The target is the terminase small subunit from Pseudomonadota, possibly a single domain of it: MRPRNEEASMLSRELDILMGERQRLLEVVGAAAALIASLDSRALPPTAVKSADLVATSINALSDETLRDALAAVRAEIEDGEPDDGEREGERVVSH

The starting antibody Fv, numbered sequentially along each chain, is: VH: QVQLVQSGAEVKKPGESVKVSCKASGYSFIIFKMHWVRQAPGQGLEWMGWIAALLGKIQYNEKFKGRVTITADKSTSTAYMELSSLRSEDTAVYYCARVFLHTAYWGQGTTVTVSS VL: DIQMTQSPSSLSASVGDRVTITCKASQNVDDHLAWYQQKPGKAPKLLISSATYLQSGVPSRFSGSGSGTDFTLTISSLQPEDFATYFCQQDYSYPWTFGQGTKVEIK

Folding the sequences together gives this model.
């Protein structure tokens, strides 16, 4: 019975919430992947090594499709944001 | 589990080029640097360069700049190292390696022999 | 480029001996030093990263120490499977550079 209208509205609302949450998680994953890709291990303080390894391991456990979606969510900033020659041997990471 | 499988041994003449492949599996190929390292017979290891496929970044050891080309194919998770204008001194075992933080995975090595 | 100098270039030792290999960098590399083991016909095997961090599956008889320019690999009680060539490597800056190697031979 008109459960169609009320059930459809509730389901649509739940779907919107889940899709919003998924999009935010993909953005976090995409940013984390870009962070891992830009890391030079020599710059990482010892207290961060275990956490960085956990991030990398978690990303490696994703399906290829999910990782692709996550990278697409942040793609423009990853691909276009590095015009300098960020290959300098740890200059940015050894400052302090 | 992480595996790096390299192409087979090559015999080349001076002046030719060689292209070695390294197929990666068991991890997200595009987010980690792939390094290339060689070892001449009875000698130490020599770093040649790396590629980071996600970032589109490459760095070469200046010793080989102009002769070495490192590329990657994201769709096949395969890295390539091409060395041109080969000399007898380029006779070595060529390795690919994925090194990140406290982990290192090495390919089995590809022997390249340059002789007349 | 950072030059890595190992000492000695070779040594002979008996099973059970304590073996010490040193590595000196031409400039400061903080703790960014790795030790590799290599057996004939095989790829290098990472033993120690960041000067002192022992890799999973590597026996506790292996240890690393040092920082800055002077580093040491120690094998507290040499075993038959430890006869190999050992290399240090700095990953402080590119190009990565390796020591010339130390060959550990059975006596």
């Amino acid at each position: 019975m008109r459960p169609r209208n009320e059930e459809a509205s509730m389901l649509s609302r739940e779907l919107d919430i889940l899709m919003g949450e998924r999009q935010r998680l993909l953005e976090v994953v995409g940013a984390a992947a870009a962070l891992i890709a830009s890391l030079d291990s020599r710059a990482l303080p010892p207290t961060a090594v275990k956490s960085a390894d956990l991030v990398a391991t978690s990303i490696n456990a994703l399906s290829d499709e999910t990782l692709r979606d996550a990278l697409a969510a942040v793609r423009a900033e990853i691909e276009d944001g590095e015009p300098d020659d960020g290959e300098r041997e740890g200059e940015r990471v050894v400052s302090h | 589990q992480v595996q790096l499988v390299q192409s087979g041994a090559e015999v080349k003449k001076p002046g030719e080029s060689v292209k070695v492949s390294c197929k990666a599996s068991g991890y997200s190929f595009i987010i980690f640097k792939m390094h290339w390292v060689r070892q001449a017979p009875g000698q130490g290891l020599e770093w040649m360069g790396w590629i980071a496929a996600l970032l589109g970044k490459i760095q070469y050891n200046e010793k080989f700049k102009g002769r070495v080309t490192i590329t990657a194919d994201k769709s096949t998770s395969t890295a390539y190292m091409e060395l041109s204008s080969l000399r007898s001194e380029d006779t070595a075992v060529y390795y690919c390696a994925r090194v990140f933080l406290h982990t290192a995975y090495w390919g089995q090595g590809t022997t390249v022999t340059v002789s007349s | 480029d950072i030059q890595m100098t190992q000492s000695p270039s070779s040594l002979s030792a008996s099973v059970g001996d304590r073996v010490t290999i040193t590595c000196k960098a031409s400039q400061n590399v903080d703790d960014h030093l790795a030790w590799y083991q290599q057996k004939p016909g095989k790829a290098p095997k990472l033993l120690i990263s960041s000067a002192t961090y022992l890799q999973s599956g590597v026996p506790s008889r292996f240890s690393g120490s040092g920082s800055g320019t002077d580093f040491t690999l120690t094998i507290s009680s040499l075993q038959p499977e430890d006869f190999a060539t050992y290399f240090c490597q700095q990953d402080y800056s590119y190009p990565w550079t390796f020591g010339q190697g130390t060959k550990v031979e059975i006596k």

Every structure and binding outcome described here comes from prediction, and none has been measured.

The first variant is VH S28T + VH H102R. VH S28, in CDR-H1, hydrogen-bonds to target N60 through its backbone and side chain, while VH H102, in CDR-H3, only grazes target V49. Predicted affinity is higher, and both replacements are carried forward. The threonine keeps the hydrogen bonds and also rests against target N60 and L67, and the arginine makes fuller contact with target V49. Closer packing is a plausible cause, though neither replacement is tested alone.

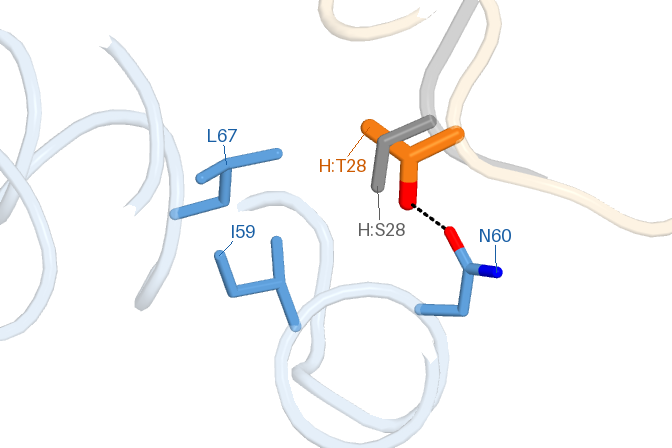
VH S28T beside target I59, N60 and L67, with the old side chain in gray, the new one in orange and target residues in blue. Here and below, any dashes link polar atoms that lie close in one sampled model; the text goes by what most predictions agree on, which may be fewer bonds.

Next comes VH T28E + VH I30G + VH F100P. VH T28 contacts target N60 and L67, VH I30 brushes target L71, and VH F100 lies against target I36, L39 and A56. Predicted affinity is far lower, and the antibody can no longer be placed reliably on the target. Proline removes an aromatic ring from a hydrophobic patch and may distort CDR-H3, but the new charge or the flexible glycine in CDR-H1 could also be responsible.

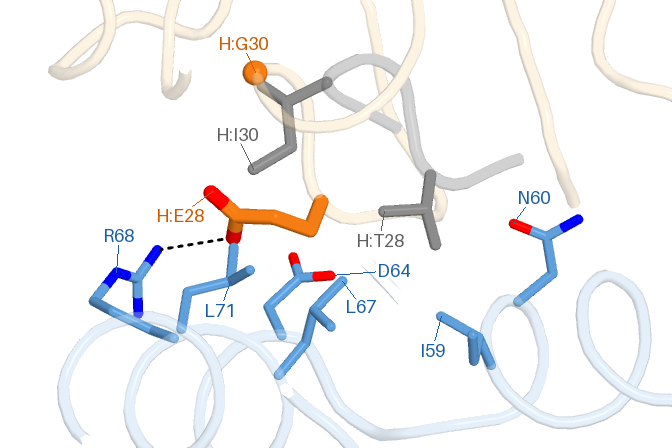
VH T28E + VH I30G, shown with target I59, N60, D64, L67, R68 and L71.

In VH T28S + VH I58T + VL V29I, the threonine beside target N60 and L67 returns to serine, and the other replacements affect residues with no steady target contact. Predicted affinity is about the same, so the variant is not kept. In a shifted pose, the serine retains the hydrogen bonds to target N60 but loses the packing, and VH T58 bonds to the backbone of target D85. Either the methyl group of VH T28 matters little or the other changes offset its loss.

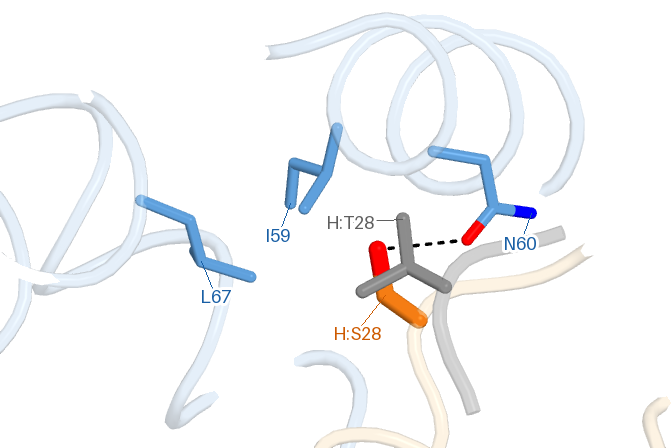
VH T28S with target I59, N60 and L67.

VH I31R + VH L101F + VL Y94N alters three loops. VH I31 sits against target I36 and I59, VH L101 meets target L44, V49 and A52, and VL Y94 touches and hydrogen-bonds to target D40. The result is a much lower predicted affinity, with no dependable pose from which to read new contacts. A charge among hydrophobic residues, a ring too bulky for the leucine's site and the loss of the tyrosine are all possible causes.

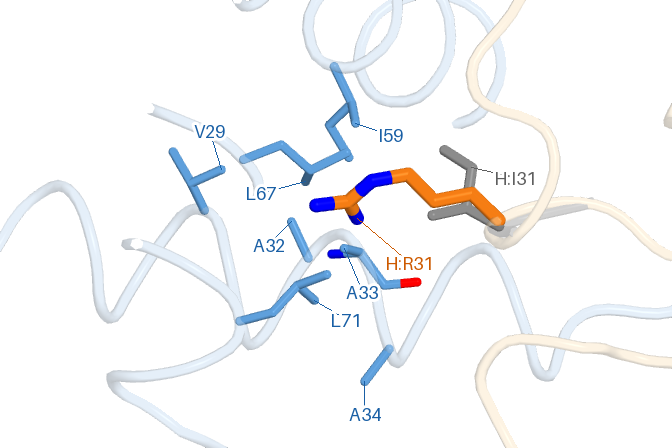
VH I31R, laid onto the earlier design's pose, among target V29, A32, A33, A34, I59, L67 and L71.

Three hydrophobic residues change in VH F32I + VH L54A + VH L101M. VH F32 leans on target A56 and N60, VH L54 on target A33, A37 and L71, and VH L101 on target L44, V49 and A52. Predicted affinity is far lower, and the binding geometry becomes uncertain. All the new side chains are still nonpolar, which suggests that size and shape matter at one or more of these positions.

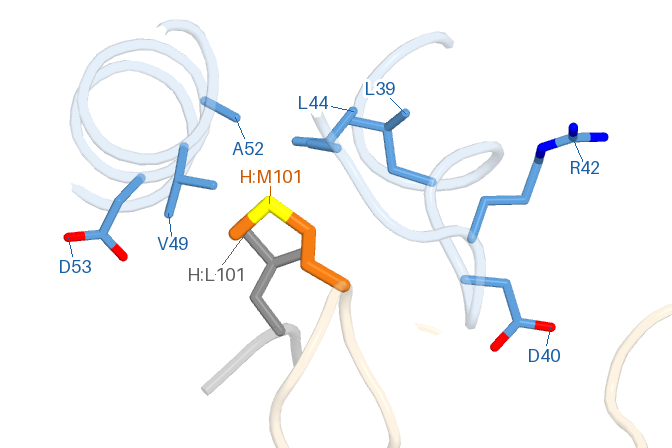
VH L101M with target L39, D40, R42, L44, V49, A52 and D53.

VH F32L changes only the ring that lies against target A56 and N60. This is enough to make predicted affinity far lower, and no trustworthy pose emerges. Leucine is hydrophobic but smaller and branched, so the site probably needs the reach or flat face of phenylalanine. The same need could account for the previous variant, which has isoleucine here.

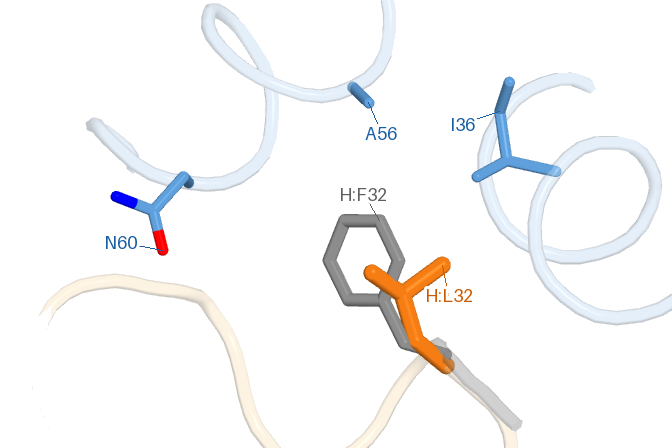
VH F32L beside target I36, A56 and N60.

VL S49V replaces a framework serine that has no steady contact with the target. Predicted affinity comes out higher, making this the best design so far. The pose shifts, and both the new valine and VH V99 now press against target R42. VH F100 gains contact with target S41, to which the backbone of VH L101 now hydrogen-bonds. In exchange, VH F100 leaves target L39, VH L101 leaves target L44, and VL H32 no longer packs against target R42. The valine probably offers a nonpolar surface for the long aliphatic stem of that arginine.

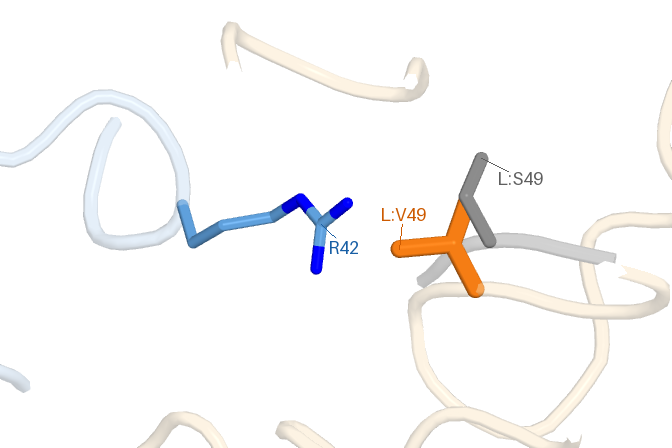
VL S49V next to target R42.

VL H32R replaces a CDR-L1 histidine that hydrogen-bonds to the backbone of target R42. Predicted affinity is essentially unchanged, and the histidine stays. The arginine preserves that bond and adds packing with target R42 and A43, but the pose moves and VH V99 loses touch with target R42. The gain and loss may cancel.

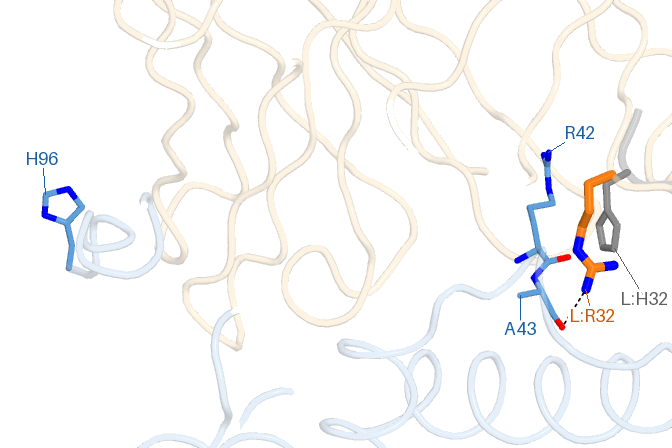
VL H32R with target R42, A43 and H96.

In VH G56D + VL Y94N, the old glycine has no consistent target partner, and the tyrosine now only skims target D40 and V93. Predicted affinity holds about level, and neither replacement is adopted. Neither new residue engages the target steadily, so both positions appear peripheral. This hints that the earlier loss with VL Y94N owes more to the accompanying VH replacements, although the pose has since changed.

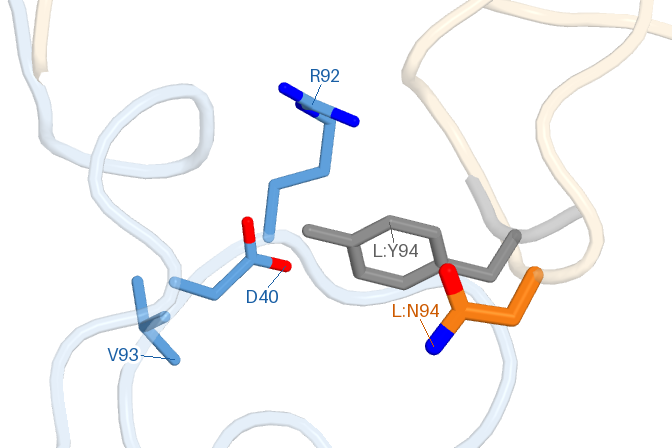
VL Y94N near target D40, R92 and V93.

VH F32L + VH Q59L replaces the phenylalanine, here touching target I36, A56 and N60, along with a glutamine that lacks steady target contact. Predicted affinity is much lower, and the complex has no reliable arrangement. Since VH F32L alone does the same in an earlier design, the missing ring is the likelier cause.

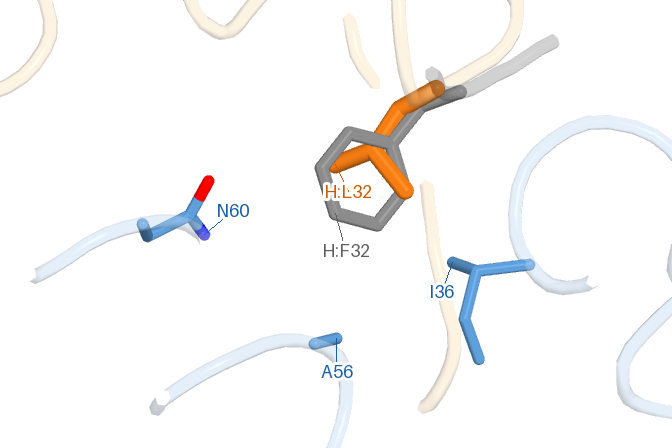
VH F32L, shown with target I36, A56 and N60.

The next variant is VH Y27F + VH A52V + VL D91E. VH Y27 lightly touches target N60, VH A52 just reaches target A37, and VL D91 lies against target R42 and forms a salt bridge with it. Predicted affinity is higher, and all three replacements enter the best design so far. The valine now sits firmly against target A37, the glutamate keeps the packing and salt bridge, and the phenylalanine remains at the edge of target N60. As the pose shifts, VH I31 and VL H32 lose their hydrogen bonds to the backbones of target A37 and R42, respectively. Better filling beside the alanine or a longer reach to the arginine may explain the gain, but the contributions cannot be separated.

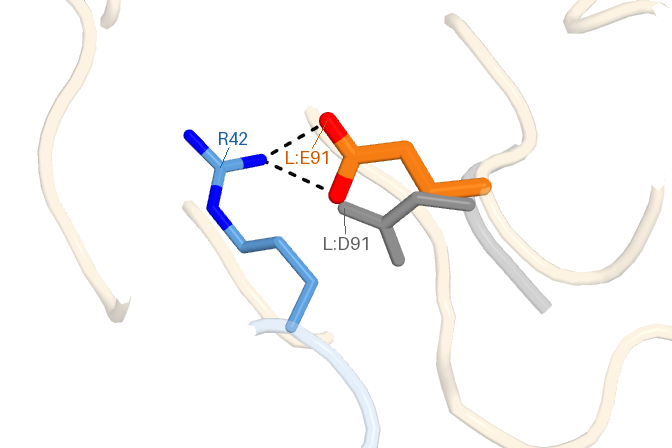
VL D91E beside target R42.

VH F32L is then made alone in this updated design, where the ring rests on target A56. Predicted affinity is again far lower. The pose shifts and the leucine merely brushes target I36. Contacts also disappear elsewhere: VH K33 loses its bond to the backbone of target L39, VH V99 parts from target R42, and VL H32 from target A43. The ring therefore seems to help position the whole interface, despite its modest direct contact.

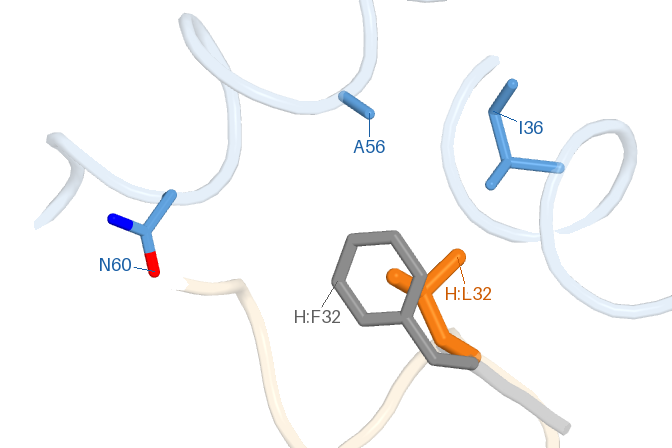
VH F32L with target I36, A56 and N60 alongside.

VH K33H replaces the lysine that hydrogen-bonds to the backbone of target L39. There is little change in predicted affinity, and lysine is retained. In a shifted pose, the histidine bonds to the backbone of target A37 instead, apparently a fair exchange along the same stretch of chain.

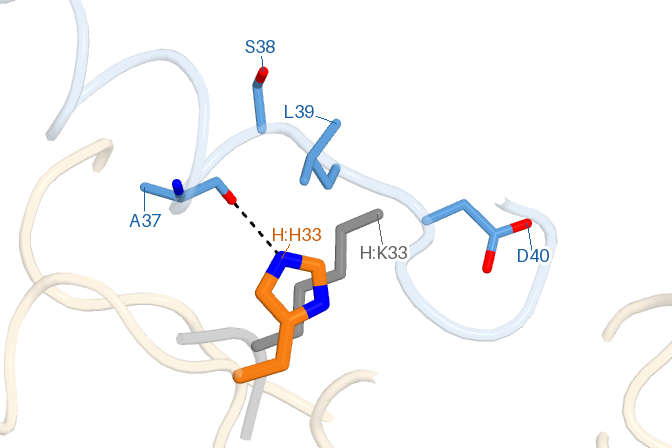
VH K33H next to target A37, S38, L39 and D40.

VH V99I lengthens a CDR-H3 side chain that lies against target R42. Predicted affinity stays about where it is, so valine remains. Isoleucine touches the same arginine and finds no new partner, suggesting that the extra carbon fits but adds little.

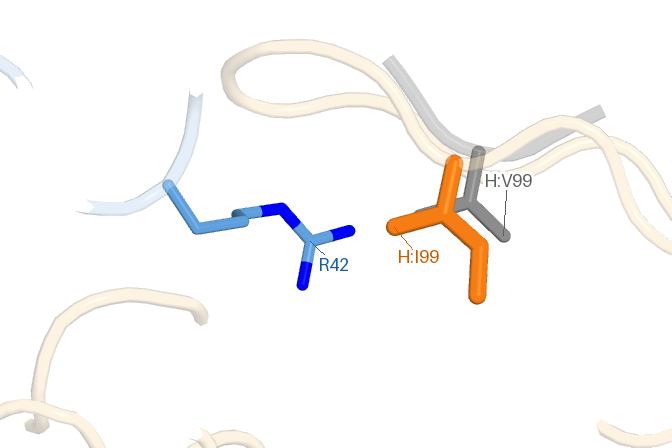
VH V99I beside target R42.

In VH K33R + VH V52F + VH K57H, the old VH K33 bonds to the backbone of target L39, VH V52 contacts target A37, and VH K57 grazes target E87. This variant has far lower predicted affinity. The arginine bonds to the backbone of target S38, the histidine to that of target G81, and the phenylalanine still meets target A37. With the pose displaced, VH L55 reaches target I78, but VH I31 loses target A33 and I36, and VH L54 also loses target A33. The larger side chains at VH 33 and 52 may wedge these hydrophobic neighbors away from the helix.

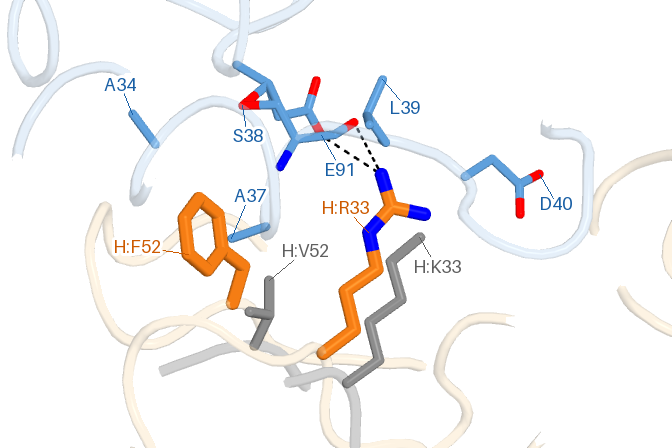
VH K33R + VH V52F with target A34, A37, S38, L39, D40 and E91.

VH T28I + VH F32S + VH L55V follows. VH T28 touches target I59 and hydrogen-bonds to target N60, VH F32 rests on target A56, and VH L55 covers target A37 and S38. Predicted affinity is lower by a wide margin. The isoleucine contacts target I59, N60 and L67 but can hydrogen-bond only through its backbone, the serine has no steady partner, and the valine reaches only target A37. In the shifted pose, VH I31 trades target I59 for A37. VH K33 and VH V99 lose the same contacts as with VH F32L, which points to the missing ring without clearing the other replacements.

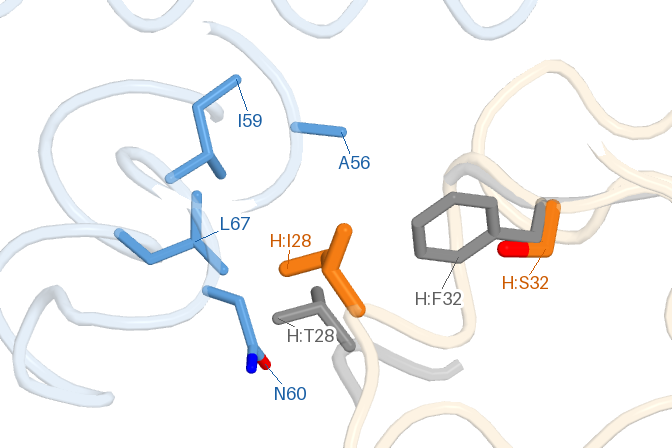
VH T28I + VH F32S with target A56, I59, N60 and L67.

VH L54Q + VH I58L changes CDR-H2, where the leucine nestles among target A33, A37 and L71 and the isoleucine lies against target E91 and R92. Predicted affinity is far lower. The glutamine retains only target L71 and the new leucine only target E91, while the pose shifts and VH I31 loses target A33. A polar amide probably suits the alanine-rich surface poorly, though the change at VH 58 may contribute.

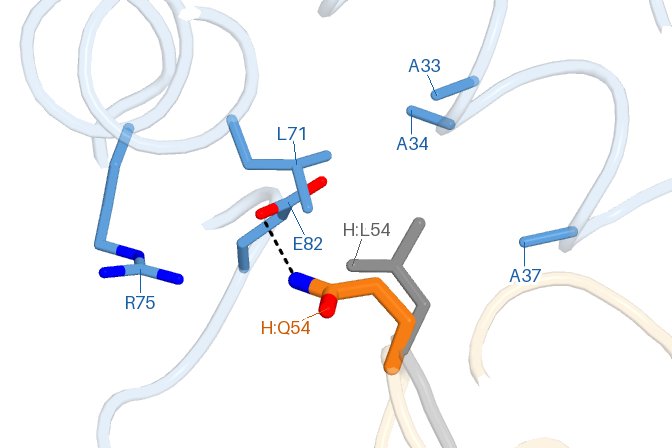
VH L54Q among target A33, A34, A37, L71, R75 and E82.

The best design overall carries VH Y27F + VH S28T + VH A52V + VH H102R + VL S49V + VL D91E. Its interface is modelled with confidence, and its predicted affinity is far higher than that of the starting design.

Its sequence is: VH: QVQLVQSGAEVKKPGESVKVSCKASGFTFIIFKMHWVRQAPGQGLEWMGWIVALLGKIQYNEKFKGRVTITADKSTSTAYMELSSLRSEDTAVYYCARVFLRTAYWGQGTTVTVSS VL: DIQMTQSPSSLSASVGDRVTITCKASQNVDDHLAWYQQKPGKAPKLLIVSATYLQSGVPSRFSGSGSGTDFTLTISSLQPEDFATYFCQQEYSYPWTFGQGTKVEIK

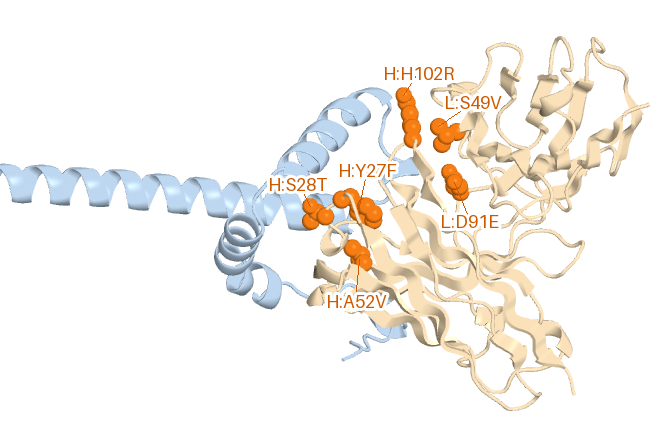
The whole final complex, with the target in pale blue, the binder in pale orange and the side chains that differ from the start as orange spheres.

Against this target, the predictions favor closely fitted hydrophobic side chains over the helical surface formed by target A33, I36, A37, A52, A56, I59 and L71. The clearest preference is for phenylalanine at VH 32, over target A56: every variant that replaces it has far lower predicted affinity, even with leucine as the sole change. Aliphatic residues at VH 31, 54, 55 and 101, an aromatic ring at VH 100 and a compact valine at VH 52 complete this surface, although the evidence for them comes from combined replacements.

Around target R42, the predictions favor a nonpolar residue at VL 49, supported by valine or isoleucine at VH 99 and an acidic side chain at VL 91 for the salt bridge. Target N60 is suited by a small hydroxyl-bearing residue at VH 28, and the backbone of target A37 to L39 by a hydrogen-bond donor such as lysine or histidine at VH 33. Arginine at VH 102 supplies the reach to target V49, while VH 56, VL 32 and VL 94 appear to tolerate some change without benefit.

The predictions argue most strongly against losing the ring at VH 32. They also disfavor combinations that put charge or polarity into the hydrophobic patch, shorten its leucines, place proline at VH 100, or add bulk at VH 33 and 52 together.